# Side-chain swaps in a nanobody against Herpetosiphon glutaredoxin

Target, glutaredoxin from Herpetosiphon: MDWQLYMRPGCHLCDEAEQWLEALAHEFQAQLVCINILDDITVYERYKYKIPVLQIAAQSWYYPFNETTIRNALNSIPNPNQGV

Starting nanobody, numbered sequentially like the target: QVQLVESGGGVVQPGRSLRLSCAASGSTSALYSMGWYRQAPGKQRELVASIRVSDGATNYADSVKGRFTISRDNSKNTMYLQMNSLKPEDTAVYYCYAKLQFRDPTGITIRVTYWGQGTQVTVSS

Predicted starting complex, target first:
């Protein structure tokens, strides 16, 4: 199951989030997909003041969030990403 | 769609060296960067080293600077981690990763991370 991170080049908060998210996604047997909002005007207008934004299934997290926040949310949901 | 195969892990004494290899195969034309994470028992995983494909720019964790060197053979899509002056705290499972960057069908740039299965490095007397 893919985790989606909305980001842009030059966003330091996005860069930091990508680093810990890629490792966390691997731990939960998910794949992190980083999406550059600058390439589509609709996506850009939606997220330009909100990045980084994490989306897993129907859930979205807007900054501020961190590894502890996301880990706690995933562990509180039965089988959020079962892996295999 | 990239497959990553690690090799070179093992058991060594403190002060010795190991060289890890990670071979990338599949759709490698979109490779953006490669690198290594490690996870020791009871510890959080940490980025060890990374290398950007376009210019060879490297990044290292403070705990390994001066001892570990990441390099890449562009002709074989193989990345190496030379680990010198190994310490017991370097004991961990080391995971190779690769990031691909490409445009999706709608023209949006995306970056996707692929992982190897991990290789054990144990530094012990």
């Amino acid at each position: 199951m893919d985790w989606q991170l909305y980001m842009r080049p030059g966003c330091h908060l996005c860069d930091e989030a990508e680093q810990w998210l890629e490792a966390l996604a691997h731990e939960f047997q998910a794949q992190l997909v980083c999406i550059n909002i600058l390439d589509d005007i609709t996506v850009y207008e939606r997220y330009k003041y909100k990045i980084p934004v994490l989306q897993i299934a129907a859930q979205s997290w807007y900054y501020p969030f961190n590894e502890t926040t996301i880990r706690n949310a995933l562990n509180s949901i039965p089988n959020p990403n079962q892996g295999v | 769609q990239v497959q990553l195969v690690e090799s070179g892990g093992g058991v060594v004494q403190p002060g010795r060296s190991l060289r890890l290899s990670c071979a990338a195969s599949g759709s490698t034309s979109a490779l953006y960067s490669m690198g290594w994470y490690r996870q020791a028992p009871g510890k959080q995983r940490e980025l060890v080293a990374s290398i950007r494909v376009s210019d060879g720019a490297t990044n290292y964790a403070d705990s390994v600077k001066g001892r570990f060197t990441i390099s890449r053979d562009n002709s074989k899509n193989t990345m190496y981690l030379q680990m010198n002056s190994l310490k017991p705290e370097d004991t961990a499972v080391y995971y190779c990763y690769a990031k691909l960057q490409f445009r999706d069908p709608t023209g949006i740039t995306i970056r996707v991370t692929y992982w190897g299965q991990g290789t054990q490095v144990t530094v012990s007397s």

All structures and binding outcomes described here were computed predictions, not measurements.

## Trial 1: Lys99 and Thr113

The starting nanobody, the first incumbent, received histidine in place of Lys99 and tryptophan in place of Thr113, both in its CDR3 loop. Lys99 had formed salt bridges with the target's helical Glu18 and Glu22, and Thr113 a backbone hydrogen bond to target Gln31.

The calculation strongly disfavored the pair and found no reliable binding position. Lost charge or added bulk could have been responsible.

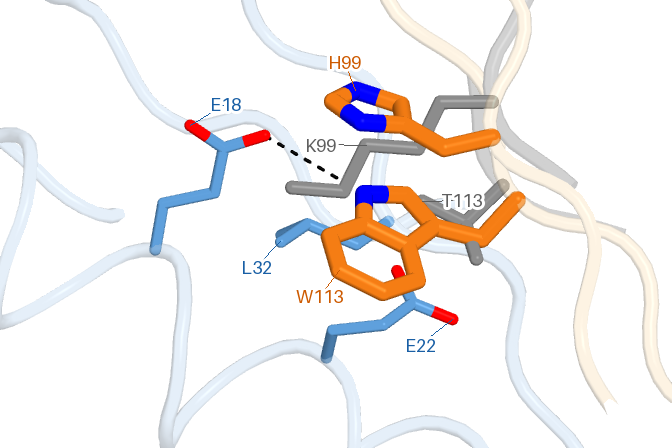
Histidine at 99 and tryptophan at 113 near target Glu18, Glu22 and Leu32, with old side chains gray, new ones orange and target residues blue. These views use one predicted model apiece and draw its polar contacts as dashes; the description keeps to bonds found in a majority of the models.

## Trial 2: Ile110

Phenylalanine went in place of CDR3 Ile110, which had rested against Val33 on a target strand.

This swap was disfavored. The ring touched target Val33 and Ile35, but binder Arg103 lost its salt bridge to target Asp39, and framework Arg45 moved its hydrogen bond from the target's Ala23 backbone to His26. The larger side chain may have displaced the loop.

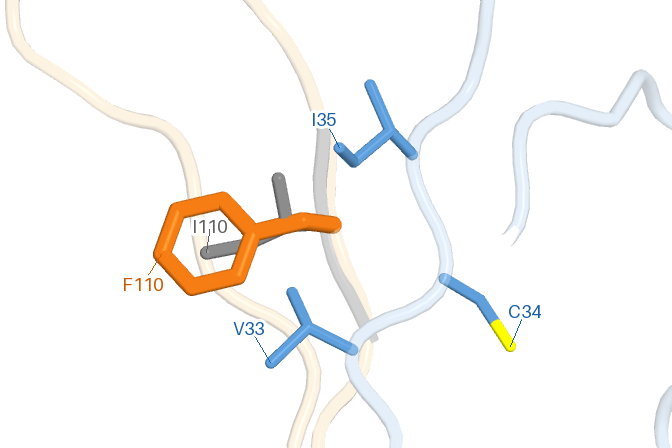
Phenylalanine at 110 with target Val33, Cys34 and Ile35.

## Trial 3: Thr109 and Arg111

CDR3 took asparagine in place of Thr109 and isoleucine in place of Arg111. Thr109 had hydrogen-bonded to target Asp39 and paired backbones with Asn36. Arg111 had paired backbones with target Cys34 and formed a salt bridge with Glu18.

The result was heavily disfavored, with no dependable model of the complex. Both swaps fell where CDR3 lay along the target strand, so either could have disturbed that pairing.

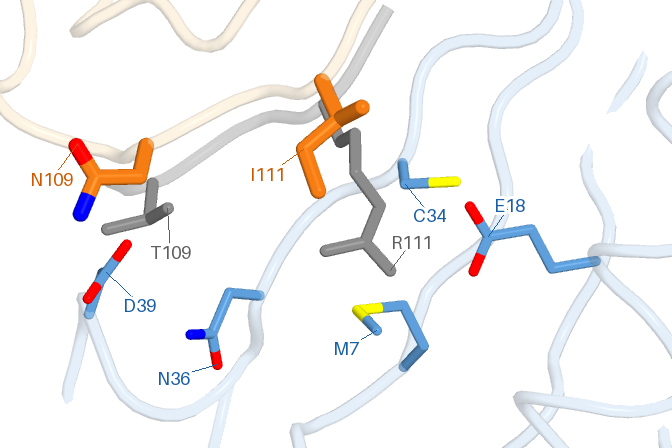
Asparagine at 109 and isoleucine at 111 with target Met7, Glu18, Cys34, Asn36 and Asp39.

## Trial 4: Gly107

Glutamate was put in place of CDR3 Gly107, which had only grazed target Asp39.

The calculation disfavored it. Contact with Asp39 remained marginal and offered no clear explanation. Negative charge near the target's Asp39 and Asp40 may have been unwelcome, or the loop may have needed glycine's flexibility.

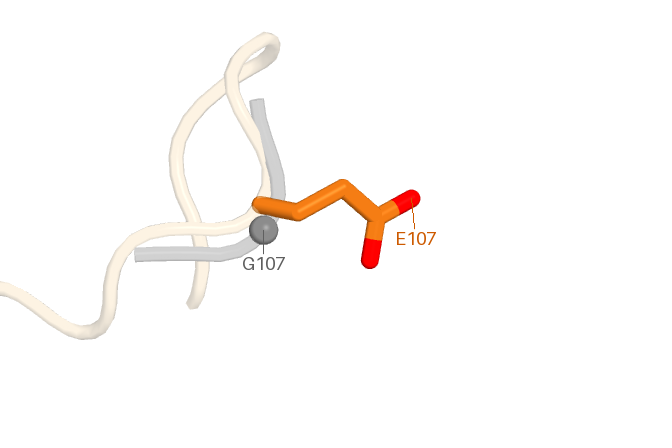
Glutamate at 107, with no target residue close enough to be drawn.

## Trial 5: Thr113 and Tyr114

This trial combined proline in place of Thr113 with glutamate in place of Tyr114. At the end of CDR3, Thr113 had made its backbone bond to target Gln31, which Tyr114 had brushed.

The combination was strongly disfavored. Pro113 leaned on target Glu22 and Gln31 without the hydrogen bond, and Glu114 made no lasting contact. In the framework, Tyr37 lost its bond to target Glu22, Tyr95 left His26, and Arg45 switched from Ala23 to His26. Proline lacks a backbone NH, which may have loosened the pairing, though its effect was not isolated.

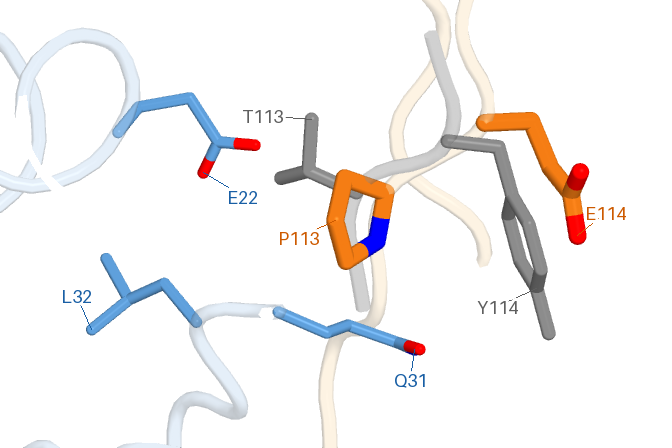
Proline at 113 and glutamate at 114 with target Glu22, Gln31 and Leu32.

## Trial 6: Ile108 and Val112

Serine went in place of Ile108, and isoleucine in place of Val112. In CDR3, Ile108 had lain against target Asp39 and Asp40, and Val112 against Gln31 and Val33.

The calculation disfavored this design by a wide margin. Ile112 kept valine's partners, while Ser108 only skimmed target Ile35, Asp39 and Asp40. Binder Arg45 again traded Ala23 for His26. Reduced packing at 108 was a plausible cause, but crowding at 112 could not be excluded.

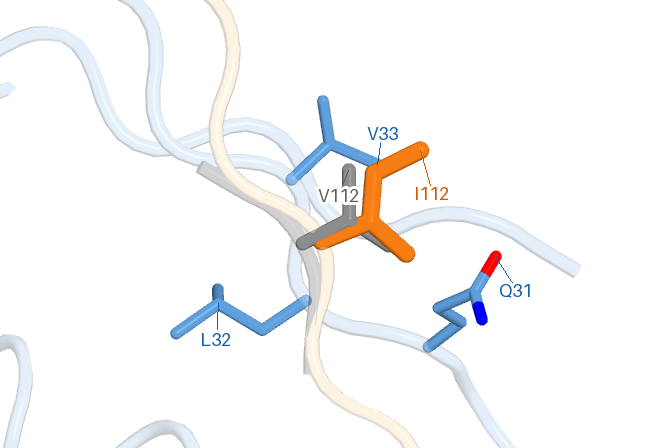
Isoleucine at 112 with target Gln31, Leu32 and Val33.

## Trial 7: Lys99 and Val112

Asparagine in place of Lys99 accompanied isoleucine in place of Val112. The lysine had bridged target Glu18 and Glu22, and the valine had touched Gln31 and Val33.

These swaps were strongly disfavored, leaving the binder's placement uncertain. As in trial 1, position 99 had lost a positive charge facing two acids, a likely cost, although neither trial changed it alone.

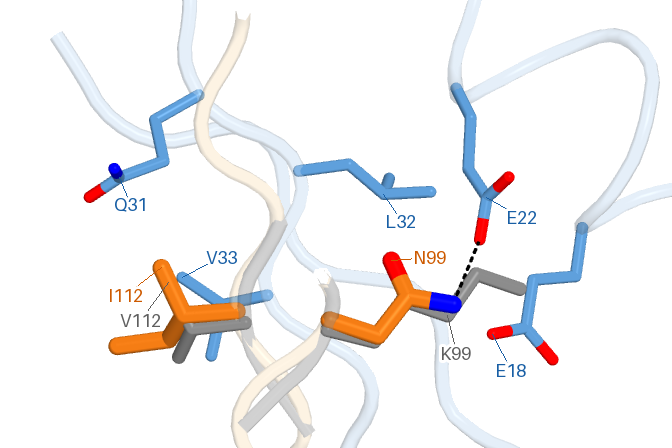
Asparagine at 99 and isoleucine at 112 with target Glu18, Glu22, Gln31, Leu32 and Val33.

## Trial 8: Arg103

Histidine was tried in place of CDR3 Arg103, the salt-bridge partner of target Asp39.

The variant was disfavored by the calculation. His103 held no persistent target contact, while binder Arg45 gained a hydrogen bond to target His26. Histidine, shorter and mostly neutral, was probably unable to hold the aspartate.

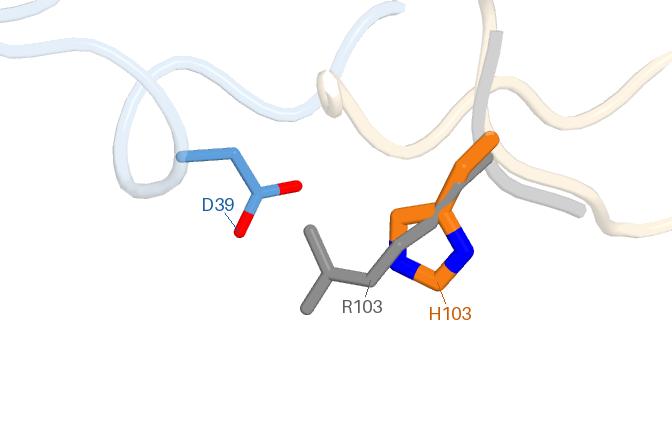
Histidine at 103 with target Asp39.

## Trial 9: Ile110

Leucine went in place of Ile110, the CDR3 residue resting on target Val33.

The calculation favored this swap, and the design became the incumbent. Leu110 touched both Val33 and Ile35 of the target, and binder Arg45 bonded to target His26. Phenylalanine had gained the same contacts, so they were not a sufficient explanation. Leucine may have fitted the hydrophobic patch better, and it preserved the salt bridge from binder Arg103.

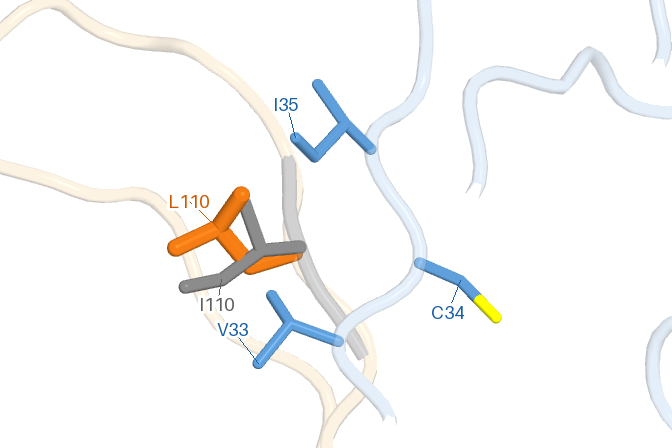
Leucine at 110 with target Val33, Cys34 and Ile35.

## Trial 10: Ala30 and Arg103

The incumbent received leucine in place of Ala30 and lysine in place of Arg103. Ala30, in CDR1, had made no consistent target contact, whereas Arg103 had paired with target Asp39.

The pair was favored, and both swaps joined Leu110 in the new incumbent. Lys103 kept the salt bridge, and Leu30 stayed clear of the target. The contacts did not explain the gain, and neither swap could be credited alone.

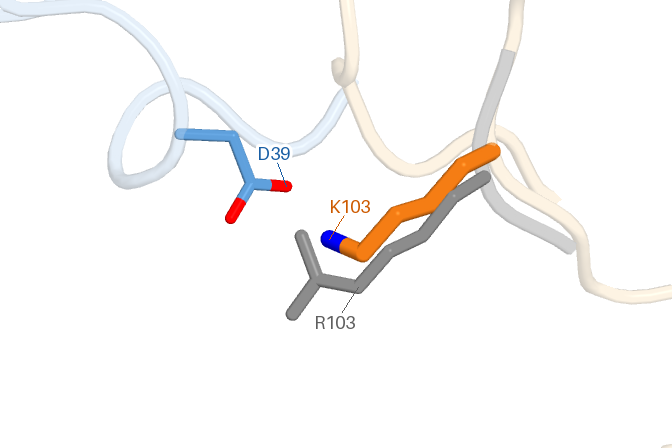
Lysine at 103 with target Asp39.

## Trial 11: Leu110

Isoleucine was restored in place of Leu110, which had covered target Val33 and Ile35.

The reversal was disfavored, even though Ile110 now touched both residues too. Leucine's advantage therefore seemed to lie in shape: branching farther from the backbone may have seated it more comfortably on the strand.

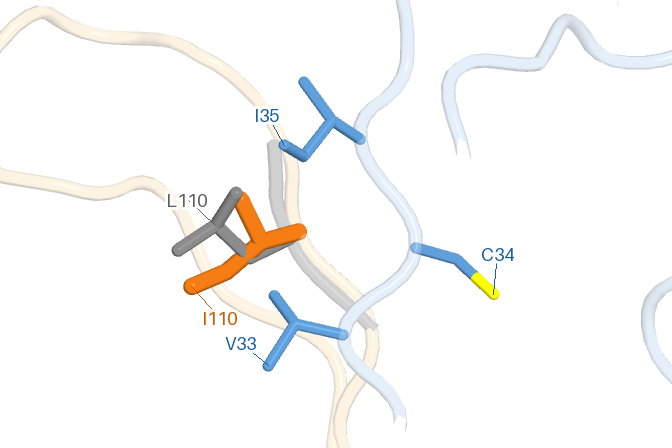
Isoleucine at 110 with target Val33, Cys34 and Ile35.

## Trial 12: Thr109 and Arg111

Isoleucine went in place of Thr109, and tyrosine in place of Arg111. The threonine had bonded to target Asn36 and Asp39, and the arginine to Cys34 and Glu18.

The calculation came out strongly against the pair and could not place the binder reliably. Isoleucine kept threonine's branching without its hydroxyl, and tyrosine lacked arginine's charge. Either loss may have mattered.

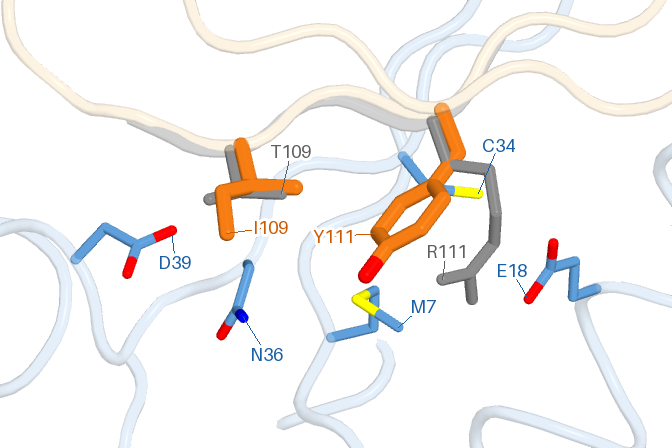
Isoleucine at 109 and tyrosine at 111 with target Met7, Glu18, Cys34, Asn36 and Asp39.

## Trial 13: Thr109 and Arg111

Next came methionine in place of Thr109 and asparagine in place of Arg111, whose side chains had engaged target Asp39 and Glu18, respectively.

This design was also heavily disfavored and gave no trustworthy complex. Flexibility at 109 and polarity at 111 apparently did not make up for the lost hydroxyl and charge.

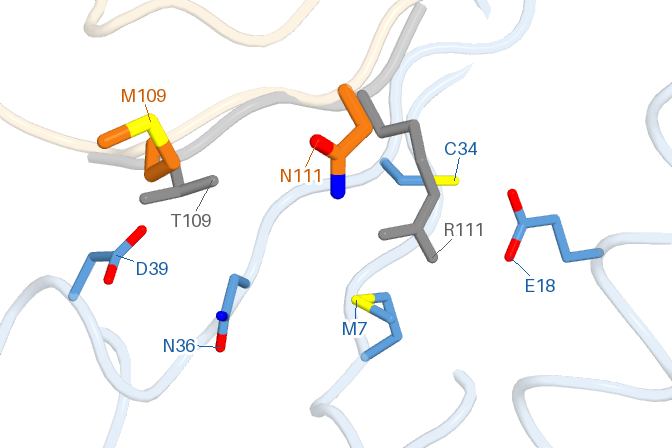
Methionine at 109 and asparagine at 111 with target Met7, Glu18, Cys34, Asn36 and Asp39.

## Trial 14: Arg111

The sole swap was histidine in place of Arg111, which had held target Glu18 by charge and Cys34 through the backbone.

It was strongly disfavored. His111 kept the backbone bond and touched target Met7, Glu18 and Cys34, but its link to Glu18 became a hydrogen bond. Binder Thr113 lost its backbone pairing with target Leu32 and bonded to Glu22. Extra packing apparently could not replace a long, charged side chain.

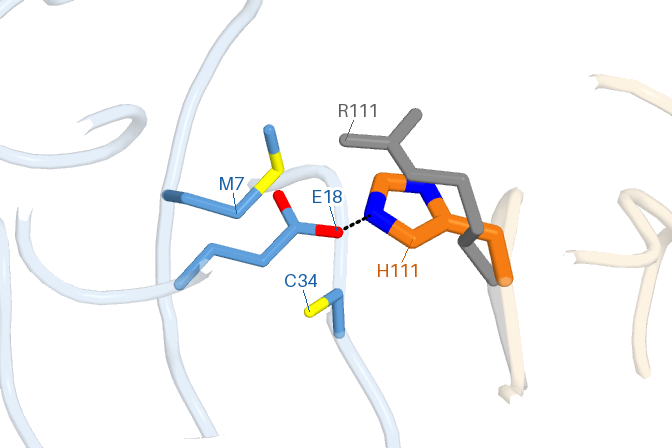
Histidine at 111 with target Met7, Glu18 and Cys34.

## Trial 15: Arg111

Lysine was put in place of Arg111, the partner of target Glu18 and Cys34.

The calculation disfavored lysine, though less than histidine. Lys111 retained the salt bridge and backbone bond and also lay against Cys34. Charge thus seemed to be only part of the requirement, and arginine's broader guanidinium group may have engaged Glu18 better.

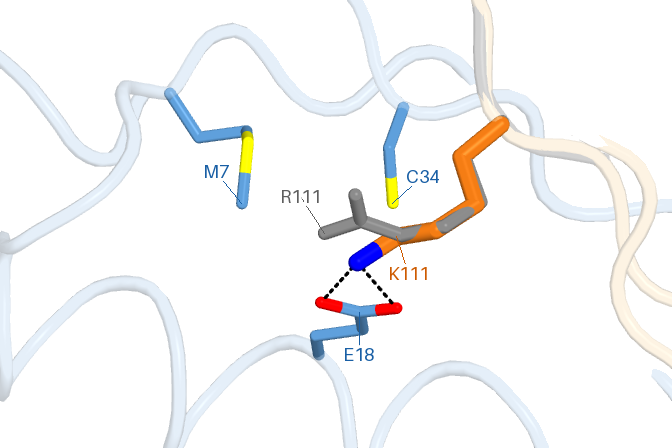
Lysine at 111 with target Met7, Glu18 and Cys34.

## Trial 16: Arg111 and Val112

Tyrosine in place of Arg111 was combined with glutamine in place of Val112. Arg111 had bonded to target Glu18 and Cys34, and Val112 had sat against Gln31 and Val33.

The swaps were disfavored by a large margin, and no convincing arrangement emerged. Losing the charge at 111 might have sufficed, so glutamine's own effect remained unknown.

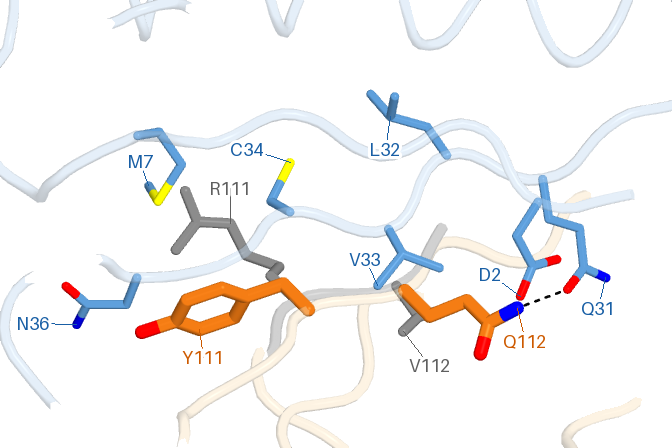
Tyrosine at 111 and glutamine at 112 with target Asp2, Met7, Gln31, Leu32, Val33, Cys34 and Asn36.

## Trial 17: Ile108 and Thr109

Threonine went in place of Ile108, and serine in place of Thr109. Ile108 had pressed against target Asp39 and Asp40, and Thr109 had bonded to Asn36 and Asp39.

The calculation disfavored the pair. Ser109 preserved the hydrogen bonds, but Thr108 made only glancing contact with target Ile35, Asn36, Asp39 and Asp40. As in trial 6, a smaller polar residue at 108 may have cost packing, though serine could have contributed.

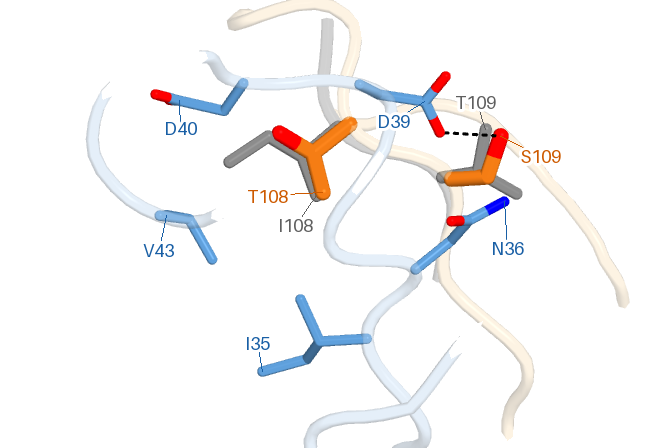
Threonine at 108 and serine at 109 with target Ile35, Asn36, Asp39, Asp40 and Val43.

## Trial 18: Lys103 and Arg111

Proline went in place of Lys103, and alanine in place of Arg111. These residues had formed salt bridges with target Asp39 and Glu18, respectively.

The design was strongly disfavored, with no well-defined binding position. Removing both charges probably deprived CDR3 of its anchors, and proline may also have bent the loop.

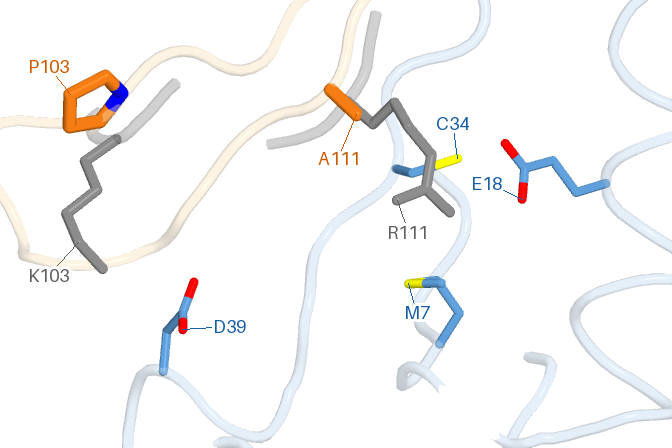
Proline at 103 and alanine at 111 with target Met7, Glu18, Cys34 and Asp39.

## The final design and what the target wanted

The best design was the incumbent from trial 10: QVQLVESGGGVVQPGRSLRLSCAASGSTSLLYSMGWYRQAPGKQRELVASIRVSDGATNYADSVKGRFTISRDNSKNTMYLQMNSLKPEDTAVYYCYAKLQFKDPTGITLRVTYWGQGTQVTVSS

It carried leucine in place of Ala30, lysine in place of Arg103 and leucine in place of Ile110. The calculation strongly favored it over the start and modelled its interface confidently.

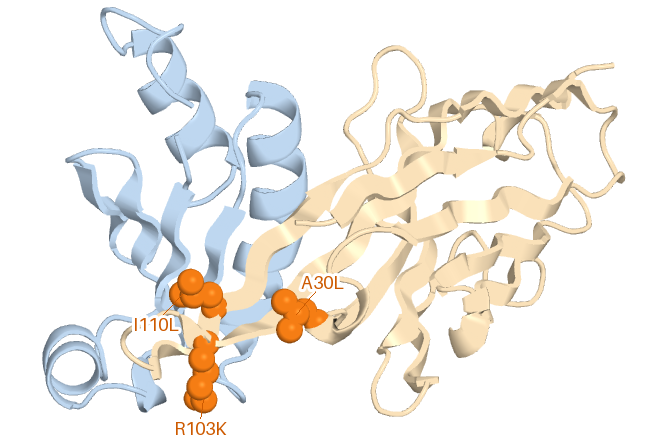
The final complex, with the target pale blue, the binder pale orange and side chains that differ from the start as orange spheres.

The predictions favored a CDR3 paired with the target strand, through backbone bonds from binder positions 109, 111 and 113 to target Asn36, Cys34 and Leu32. Around it they favored positive side chains facing acids: arginine at 111 for Glu18, lysine or arginine at 103 for Asp39 and, less directly tested, lysine at 99 for Glu18 and Glu22.

Leucine was the preferred residue at 110, over target Val33 and Ile35, and glycine was preferred to glutamate at 107. Paired swaps suggested keeping isoleucine at 108, a small hydroxyl side chain at 109, valine at 112 and threonine at 113. Framework Tyr37, Arg45, Leu47, Tyr95 and Trp115 covered the target helix from Gln19 to His26 but were never varied.

The predictions argued against neutralizing the positive residues, placing an aromatic ring at 110 and, more tentatively, shrinking 108 or putting proline in the paired segment. Touching more target residues did not by itself improve predicted binding.